The target is a histidine kinase from Bacteroidota.

Target sequence: MADKFHLENAISNLIDNALKYGGNEISLSYQNLDGFHCFSVTDNGGKLSKAQAKRIFDKFYRIPQGNVHNVKGFGIGLYYSKKVIEKHNGKLEVSIAKNLTKFQACLP

Starting binder sequence: MSKKKSSKDRKKLYPKLKEILDFIIKFLDENEDEFPQSFSITIRLKNLDGGGPKIKIKINGPDFDDDDEDKKFIKEYVIKKFLQ

Backbone model:
């Protein structure tokens, strides 16, 4: 099993994002995919486009919001989460369907 | 600014959701061969009426029936966290 402290921190960032930007529904889910333990956080807030999803894990990527930059925690936190998960031989991905945003962390 | 009550109320959910996630990871680590292949815990936030958020909790999985002991165990844990 991966380092519990680092995994908890990485996934906690996904929960924080869902609480900040999600709608009225948040789902935590687990799935075994070909022996990988996959944990997902899904929200129905509709805040992320497919184009933005391609960039959301970039270290310096910022979503424009009116006058200025996003807060540091949004962009830096997702990059950090992805790096931690990959260090533990896992994968962090995002998918968009209608107004649903799903972040999935898969670990061996 | 003063109308961001729902944002602050949602922030109070963070520790509960984090604890639930930690519980799932711990349960998986302790029961690797018996853990359900997939399930979800869906939390729907209802109108916040000053008495705290009203929450509907749903636990679903393709291999859960009504008498599944793992489903009952997970559901009881999640409900207790939201009653605190």
């Amino acid at each position: 099993m991966a380092d519990k402290f680092h995994l908890e921190n990485a996934i906690s960032n996904l929960i924080d994002n869902a609480l900040k930007y999600g709608g009225n529904e948040i789902s935590l889910s687990y799935q075994n995919l070909d022996g990988f333990h996959c944990f997902s956080v899904t929200d129905n807030g509709g805040k992320l486009s497919k184009a933005q999803a391609k960039r959301i894990f970039d270290k310096f990527y910022r979503i424009p919001q009116g006058n200025v930059h996003n807060v540091k925690g949004f962009g830096i936190g997702l990059y950090y989460s992805k790096k931690v998960i990959e260090k533990h031989n896992g994968k962090l991905e995002v998918s968009i369907a209608k107004n649903l945003t799903k972040f999935q962390a898969c670990l061996p | 600014m003063s109308k961001k009550k729902s944002s602050k109320d949602r922030k109070k959910l963070y520790p509960k959701l984090k604890e639930i996630l930690d519980f799932i990871i711990k349960f998986l680590d302790e029961n690797e061969d018996e853990f359900p292949q997939s399930f979800s815990i869906t939390i729907r936030l209802k109108n916040l009426d000053g008495g705290g958020p009203k929450i509907k909790i749903k636990i679903n999985g393709p291999d859960f029936d009504d008498d599944d002991e793992d489903k009952k165990f997970i559901k009881e844990y999640v409900i207790k966290k939201f009653l605190q």

All structures and binding effects described here were predicted by computation, and none was measured in a laboratory.

The first mutant of the binder, L17H+Q37K+I43T, gave a predicted loss. L17 had rested on the target's I15 and L19, while Q37 and I43 had formed backbone hydrogen bonds with the target's N32 and I26. The mutant could not be placed reliably, though a polar histidine plausibly suited that greasy patch less than leucine did. The starting design remained the template for further mutations.

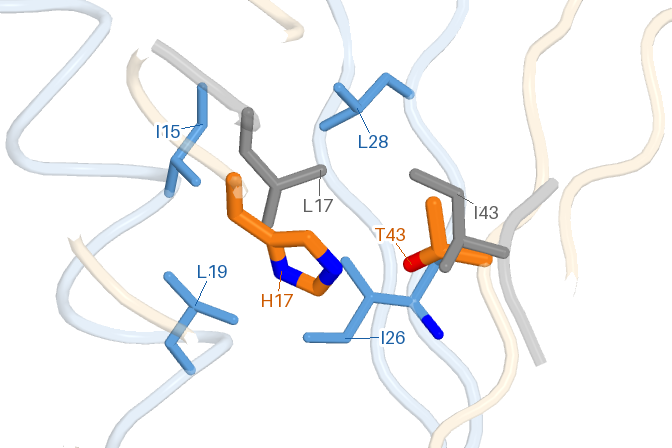
I43T and L17H near target I15, L19, I26 and L28, with old side chains gray, new ones orange and target residues blue. In every panel, a dashed line is a polar contact in that particular model; the description keeps to bonds found in a majority of the models.

L17G+L21R+I25K was predicted to be severely damaging and had no dependable binding mode. These helix residues had covered the target's I11, I15, L19 and F39. Removing one side chain and charging the other two probably dismantled the helix's hydrophobic face.

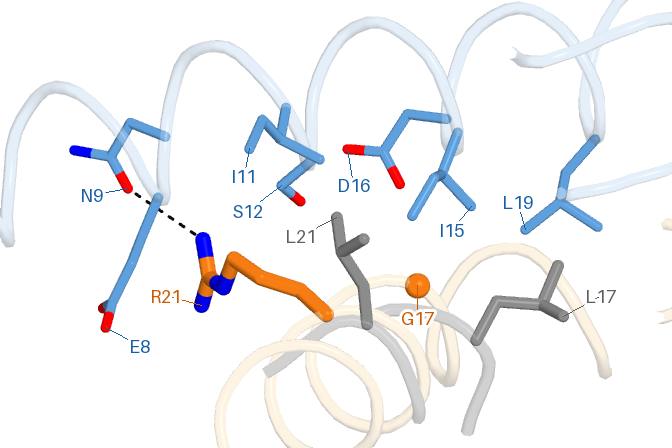
L21R and L17G near target I11, I15 and L19.

For D22S+I43F, the predicted effect was positive. D22 had sat close to the like-charged target E8, whereas serine hydrogen-bonded to it. On the binder's first strand, F43 kept the backbone bond to target I26 and added contact with target L28. Relief of repulsion and extra packing could both have helped, and this mutant became the template.

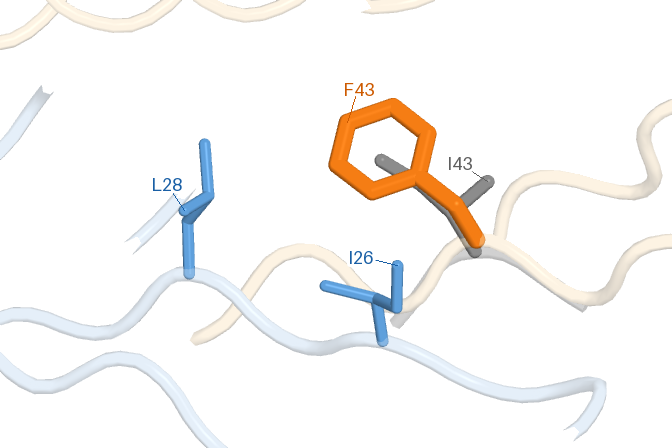
I43F with target I26 and L28.

R10G+L28V+E32Q brought no predicted change and was not kept. Glycine gave up R10's hydrogen bonds to the target backbone at A18, L19, G22 and G23. V28 retained contact with target Y30 and F39, and both it and Q32 settled against target H37. Either the arginine's bonds mattered little or the added packing offset their loss.

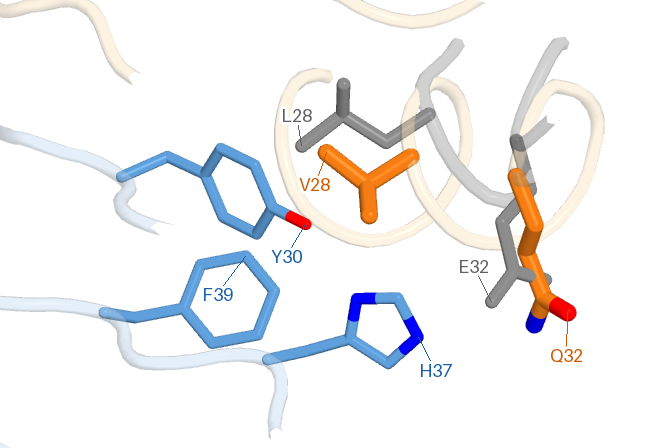
L28V and E32Q beside target Y30, H37 and F39.

D29E+F39Y+T42D produced a predicted gain and a shifted pose. The longer E29 kept the salt bridge to target K4 and also lay against it. Y39 still touched target Y30, but its backbone bond moved from Y30 to N32. D42 hydrogen-bonded to target S29, where threonine had bonded to S27. The binder strand had thus slid two residues along the target's, a step that keeps the alternating side chains of a strand facing the same way. No single mutation could be credited, and all three entered the template.

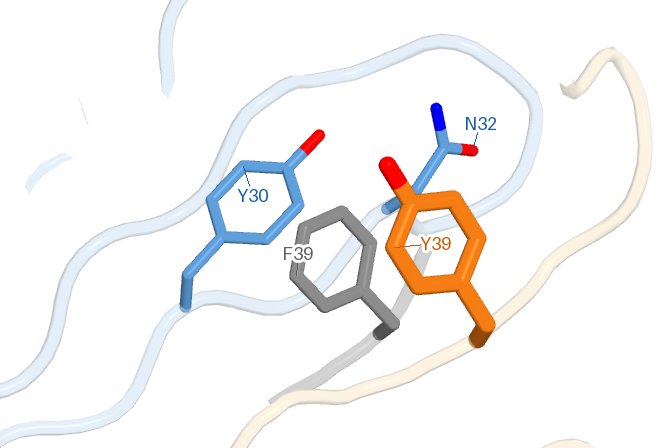
F39Y with target Y30 and N32, the old binder overlaid on the new pose.

S2P+L28T+Q37K+L45V was predicted to be advantageous and was carried forward. T28 touched target Y30 and F39 as leucine had, V45 preserved the backbone bond to target I26, and neither P2 nor K37 held a lasting contact. Binder L17 newly reached target L28. Valine generally favors strands, but the contacts did not clearly explain the improvement.

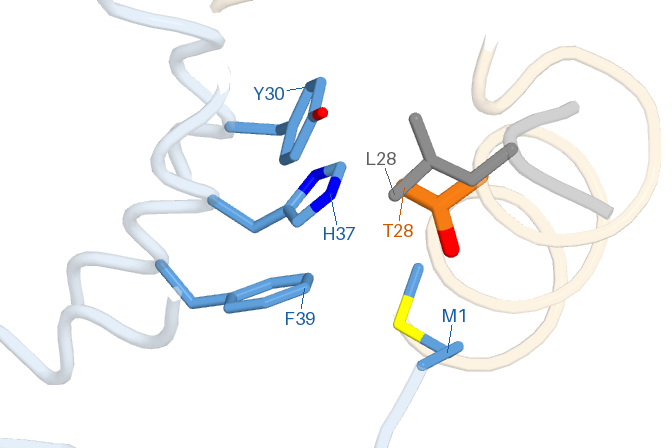
L28T among target M1, Y30, H37 and F39.

A large predicted loss followed L13K+E29L+Y39V+R44V. K13 no longer touched target L19, and V39 only grazed the Y30 and N32 that tyrosine had covered. L29 found target L7, E8 and F39, but the salt bridges from position 29 to target K4 and from position 44 to target E25 disappeared. The pose moved and pulled binder L17 off target I15, L19 and I26, a disruption that the new contacts apparently could not repay.

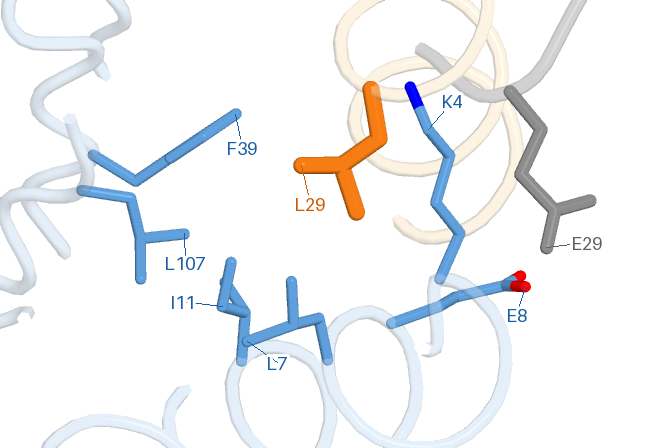
E29L near target K4, L7, E8 and F39, the old binder overlaid on the new pose.

L17F+E32A+F43V was predicted to be tolerated, leaving the template unchanged. F17 held target I15, I26 and L28 while releasing L19, so position 17 seemed able to accept a larger hydrophobic group. E32 had only brushed the target, and alanine made no steady contact. V43 maintained the backbone bond to target L28, which needs no aromatic ring.

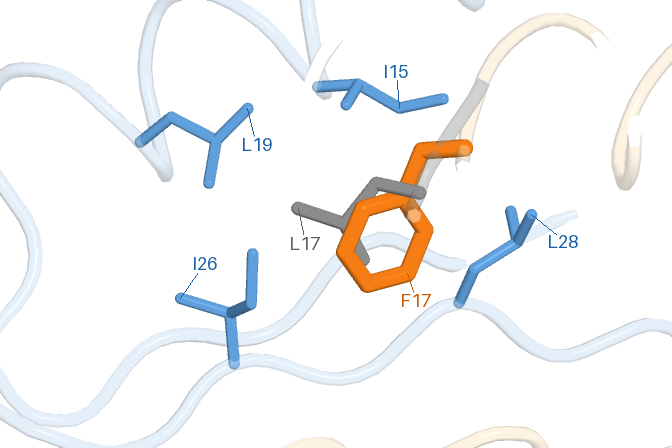
L17F with target I15, L19, I26 and L28.

The predicted effect of L17V+K18I+I41W+D42S was negative. The shorter V17 kept only target I15, losing L19, I26 and L28. I18 and S42 replaced hydrogen bonds to target S12 and S29 with simple packing. W41 spread across target L28, Y30 and F39, but the pose shifted and binder L21 left target E8 and I11. The bulky indole may have displaced the helix.

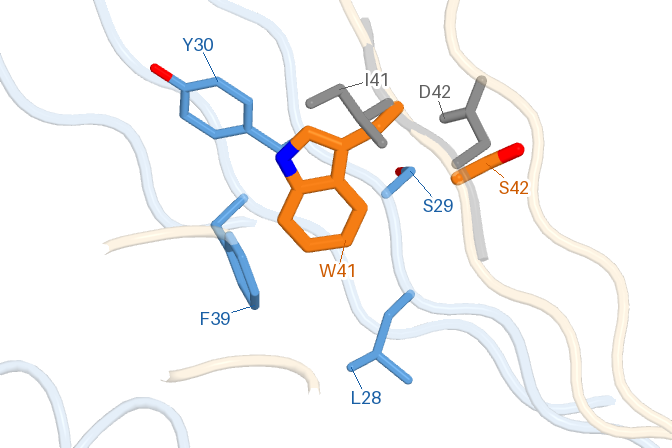
I41W and D42S with target L28, S29, Y30 and F39.

With T28V+R44K+K46S, predicted binding stayed about level, and the template was retained. V28 added target H37 to threonine's contacts with Y30 and F39. K44 and S46 both remained against target E25, although the arginine's salt bridge was gone. That bridge therefore looked dispensable, at least in this combination.

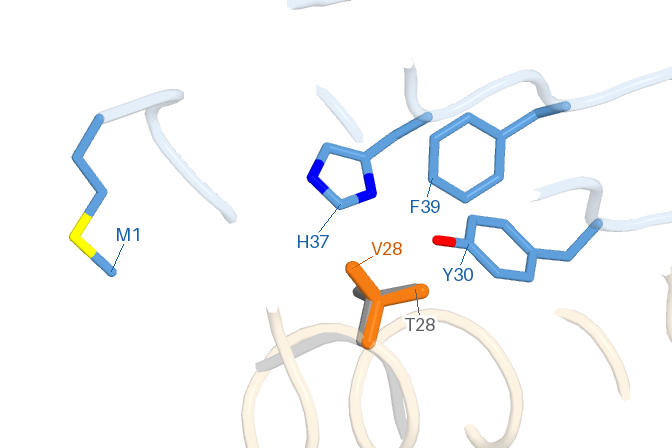
T28V among target M1, Y30, H37 and F39.

Y14W+E29W+Y39I was predicted to be damaging. W14 extended from target L19 to S12, I15 and D16, and W29 exchanged the salt bridge with target K4 for contact with A2, L7, H37 and L107. I39 kept target Y30 but lost N32 and its backbone bond, while binder L17 slipped from target I26 and L28. Wider coverage by the tryptophans seemingly failed to offset these losses.

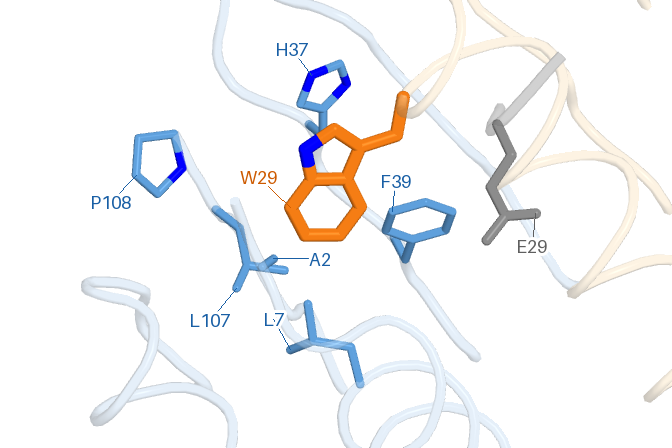
E29W near target A2, L7, H37 and L107, the old binder overlaid on the new pose.

Y14H+L21R+S38A+D42Y led to a steep predicted loss, with no trustworthy placement. In the template, Y14 had touched target L19, L21 had nestled among target E8, I11, S12 and I15, and S38 and D42 had hydrogen-bonded to target D34 and S29. Alanine could not supply a side-chain hydrogen bond, and arginine again put charge into a hydrophobic contact, making L21R a likely but unproven culprit.

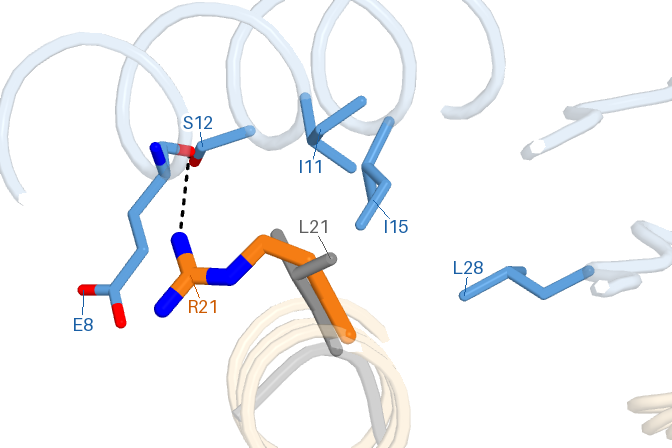
L21R near target E8, I11, S12 and I15.

I24M+I41L was predicted to be strongly damaging. M24 added target L28 and S29 to isoleucine's contacts with Y30 and F39, and L41 kept the backbone bond to Y30. Binder T28 lost target F39, but so small a change hardly explained the result. Both mutations removed a β-branched side chain, so local shape or strand preference may have mattered.

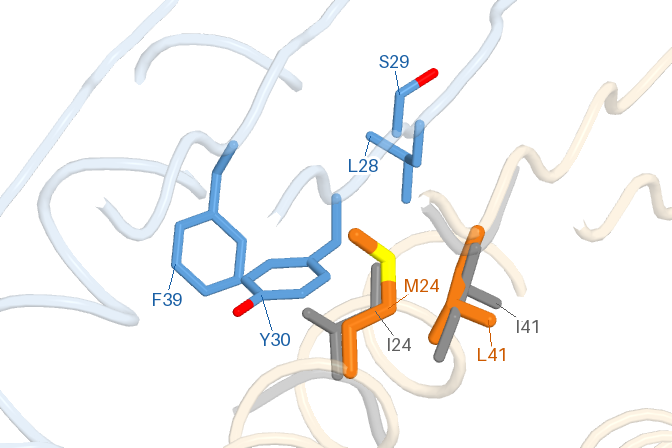
I24M and I41L with target L28, S29, Y30 and F39.

For R10L+L17Q+Y39F+F43P, the predicted effect was sharply negative and the binding mode unresolved. R10 had touched target L19, and Y39 had lain against target Y30 and N32. Glutamine made the hydrophobic position 17 polar, while proline removed the backbone NH from a residue that had paired with target L28. Either could have sufficed, so little could be inferred about R10L or Y39F.

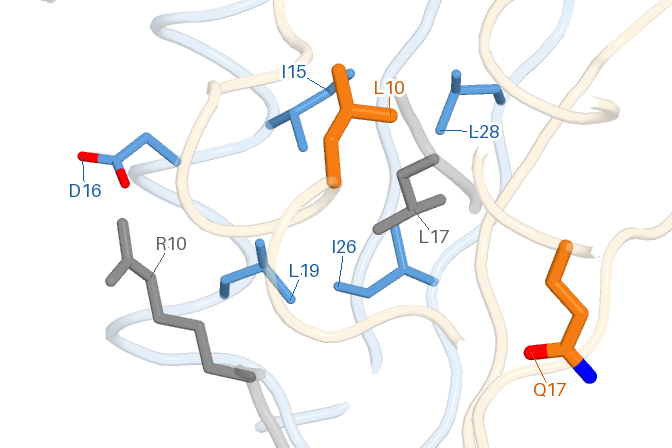
L17Q and R10L near target I15, L19, I26 and L28, the mutant overlaid on the template's pose.

K18S+I41P also gave a large predicted loss and could not be positioned with confidence. K18 had hydrogen-bonded to target S12, and I41 had paired with the backbone of target Y30. Proline cannot donate a backbone hydrogen bond and distorts strands, making it the likelier cause.

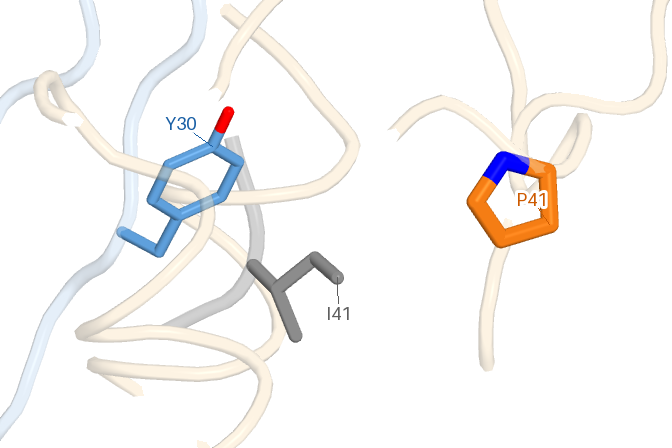
I41P with target Y30, the mutant overlaid on the template's pose.

L17F+S22R+Y39E+R44L was predicted to be highly damaging. R22 turned serine's hydrogen bond with target E8 into a salt bridge, and F17 held target I15, L19 and I26. However, E39 kept only the backbone bond to target N32, giving up tyrosine's packing there and against Y30, and L44 left target E25 for S27. Since L17F had been tolerated in another combination, suspicion fell on the others, particularly the lost ring at position 39.

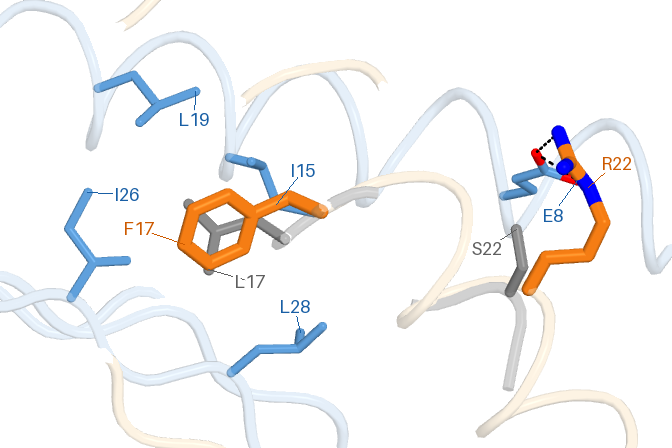
L17F and S22R with target E8, I15, L19 and I26.

A heavy predicted loss came with F43V+N47S+I59Y. V43 and S47 preserved their backbone bonds to target L28 and N24, and position 59, on the binder's second strand, had no steady target contact before or after. Binder L17 lost target I26 and L28. The contacts left the size of the loss unexplained, although tyrosine might have disturbed the binder's own fold.

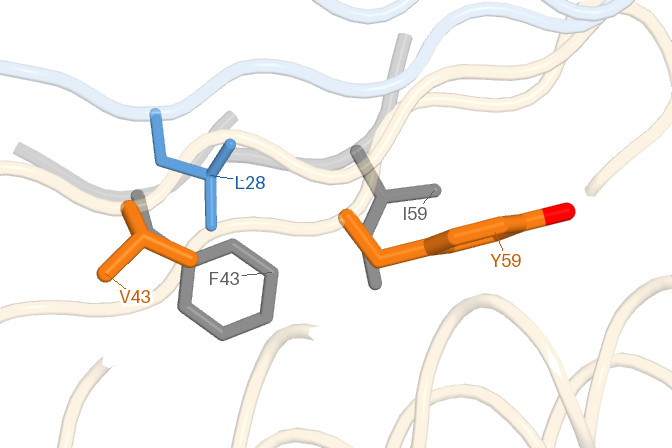
F43V and I59Y, with target L28.

The predicted effect of L17N+L21M+S38Q+I41F was strongly negative, and no reliable complex emerged. Asparagine put a small polar group where L17 had covered target I15, L19, I26 and L28. The other mutations reshaped positions that had met target I11, D34 and Y30, respectively. The loss fitted the pattern of other polar replacements at position 17, without isolating that mutation.

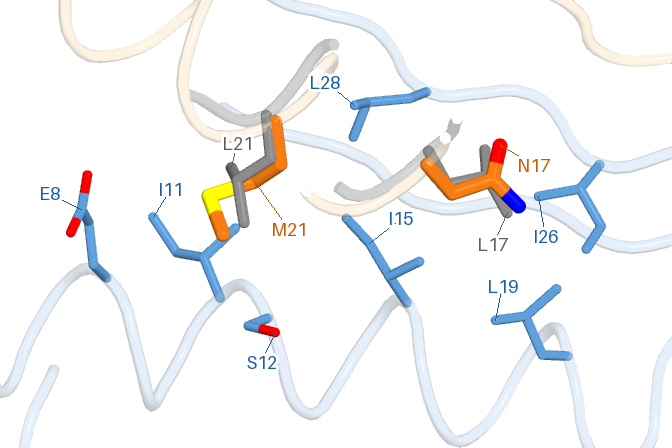
L21M and L17N near target I11, I15, L19, I26 and L28.

K4P+K37N+F43V+K46S yielded a predicted gain and became the template. Binder K4 had made no steady contact, but P4 lay against target K20 and Y21. In the shifted pose, binder M1 reached target Y21, P2 met target K47, and K5 formed a backbone bond with target K20. N37 and S46 only skimmed the target, and V43 kept its backbone bond to target L28. The gain came despite binder L17 leaving target I26 and L28. F43V and K46S had both appeared without benefit before, so the newly engaged N-terminus, perhaps stiffened by proline, was the most plausible explanation.

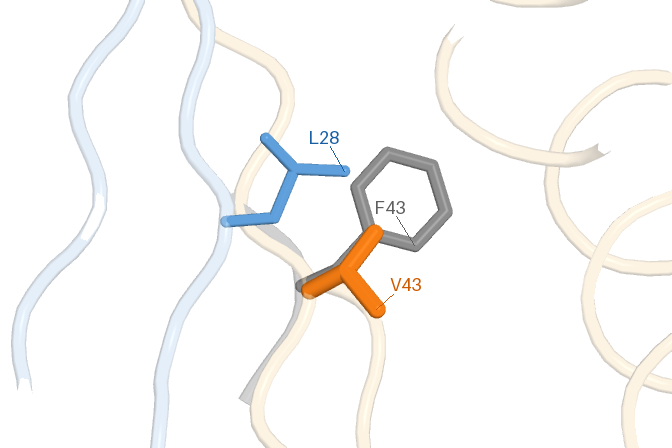
F43V with target L28.

That mutant was the best design overall, with a large predicted gain over the start and a confidently modelled interface. It carried S2P, K4P, D22S, L28T, D29E, Q37N, F39Y, T42D, I43V, L45V and K46S.

Final binder sequence: MPKPKSSKDRKKLYPKLKEILSFIIKFTEENEDEFPNSYSIDVRVSNLDGGGPKIKIKINGPDFDDDDEDKKFIKEYVIKKFLQ

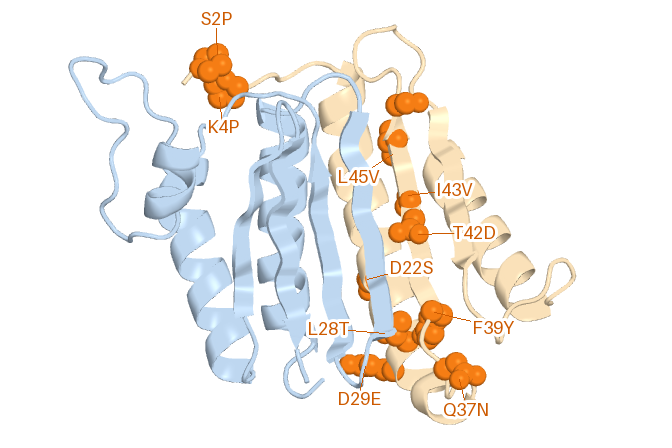
The final complex, with the target pale blue, the binder pale orange and side chains that differ from the start shown as orange spheres.

Taken together, the predictions favored a binder with a hydrophobic helix face against the target's I11, I15, L19 and F39. Leucine suited binder positions 17 and 21, phenylalanine was tolerated at 17, and isoleucine served at 24 and 25. Beside the helix, they favored a strand pairing with the target's backbone from N24 to N32, with tyrosine at 39 against target Y30 and N32, isoleucine at 41, and valine at 43 and 45.

Around this core, the favored designs had serine at 22 to bond with target E8, aspartate at 42 for target S29, and a proline-containing N-terminus against target K20 and Y21. They also kept glutamate at 29, although its salt bridge to target K4 was absent from the final model.

The predictions disfavored mutants with polar or undersized residues at 17, arginine at 21, a nonaromatic residue at 39, any tested replacement of I41, or proline within the paired strand. Because mutations always came in groups, these preferences remained inferences, but extra contacts from larger side chains repeatedly failed to deliver a predicted gain.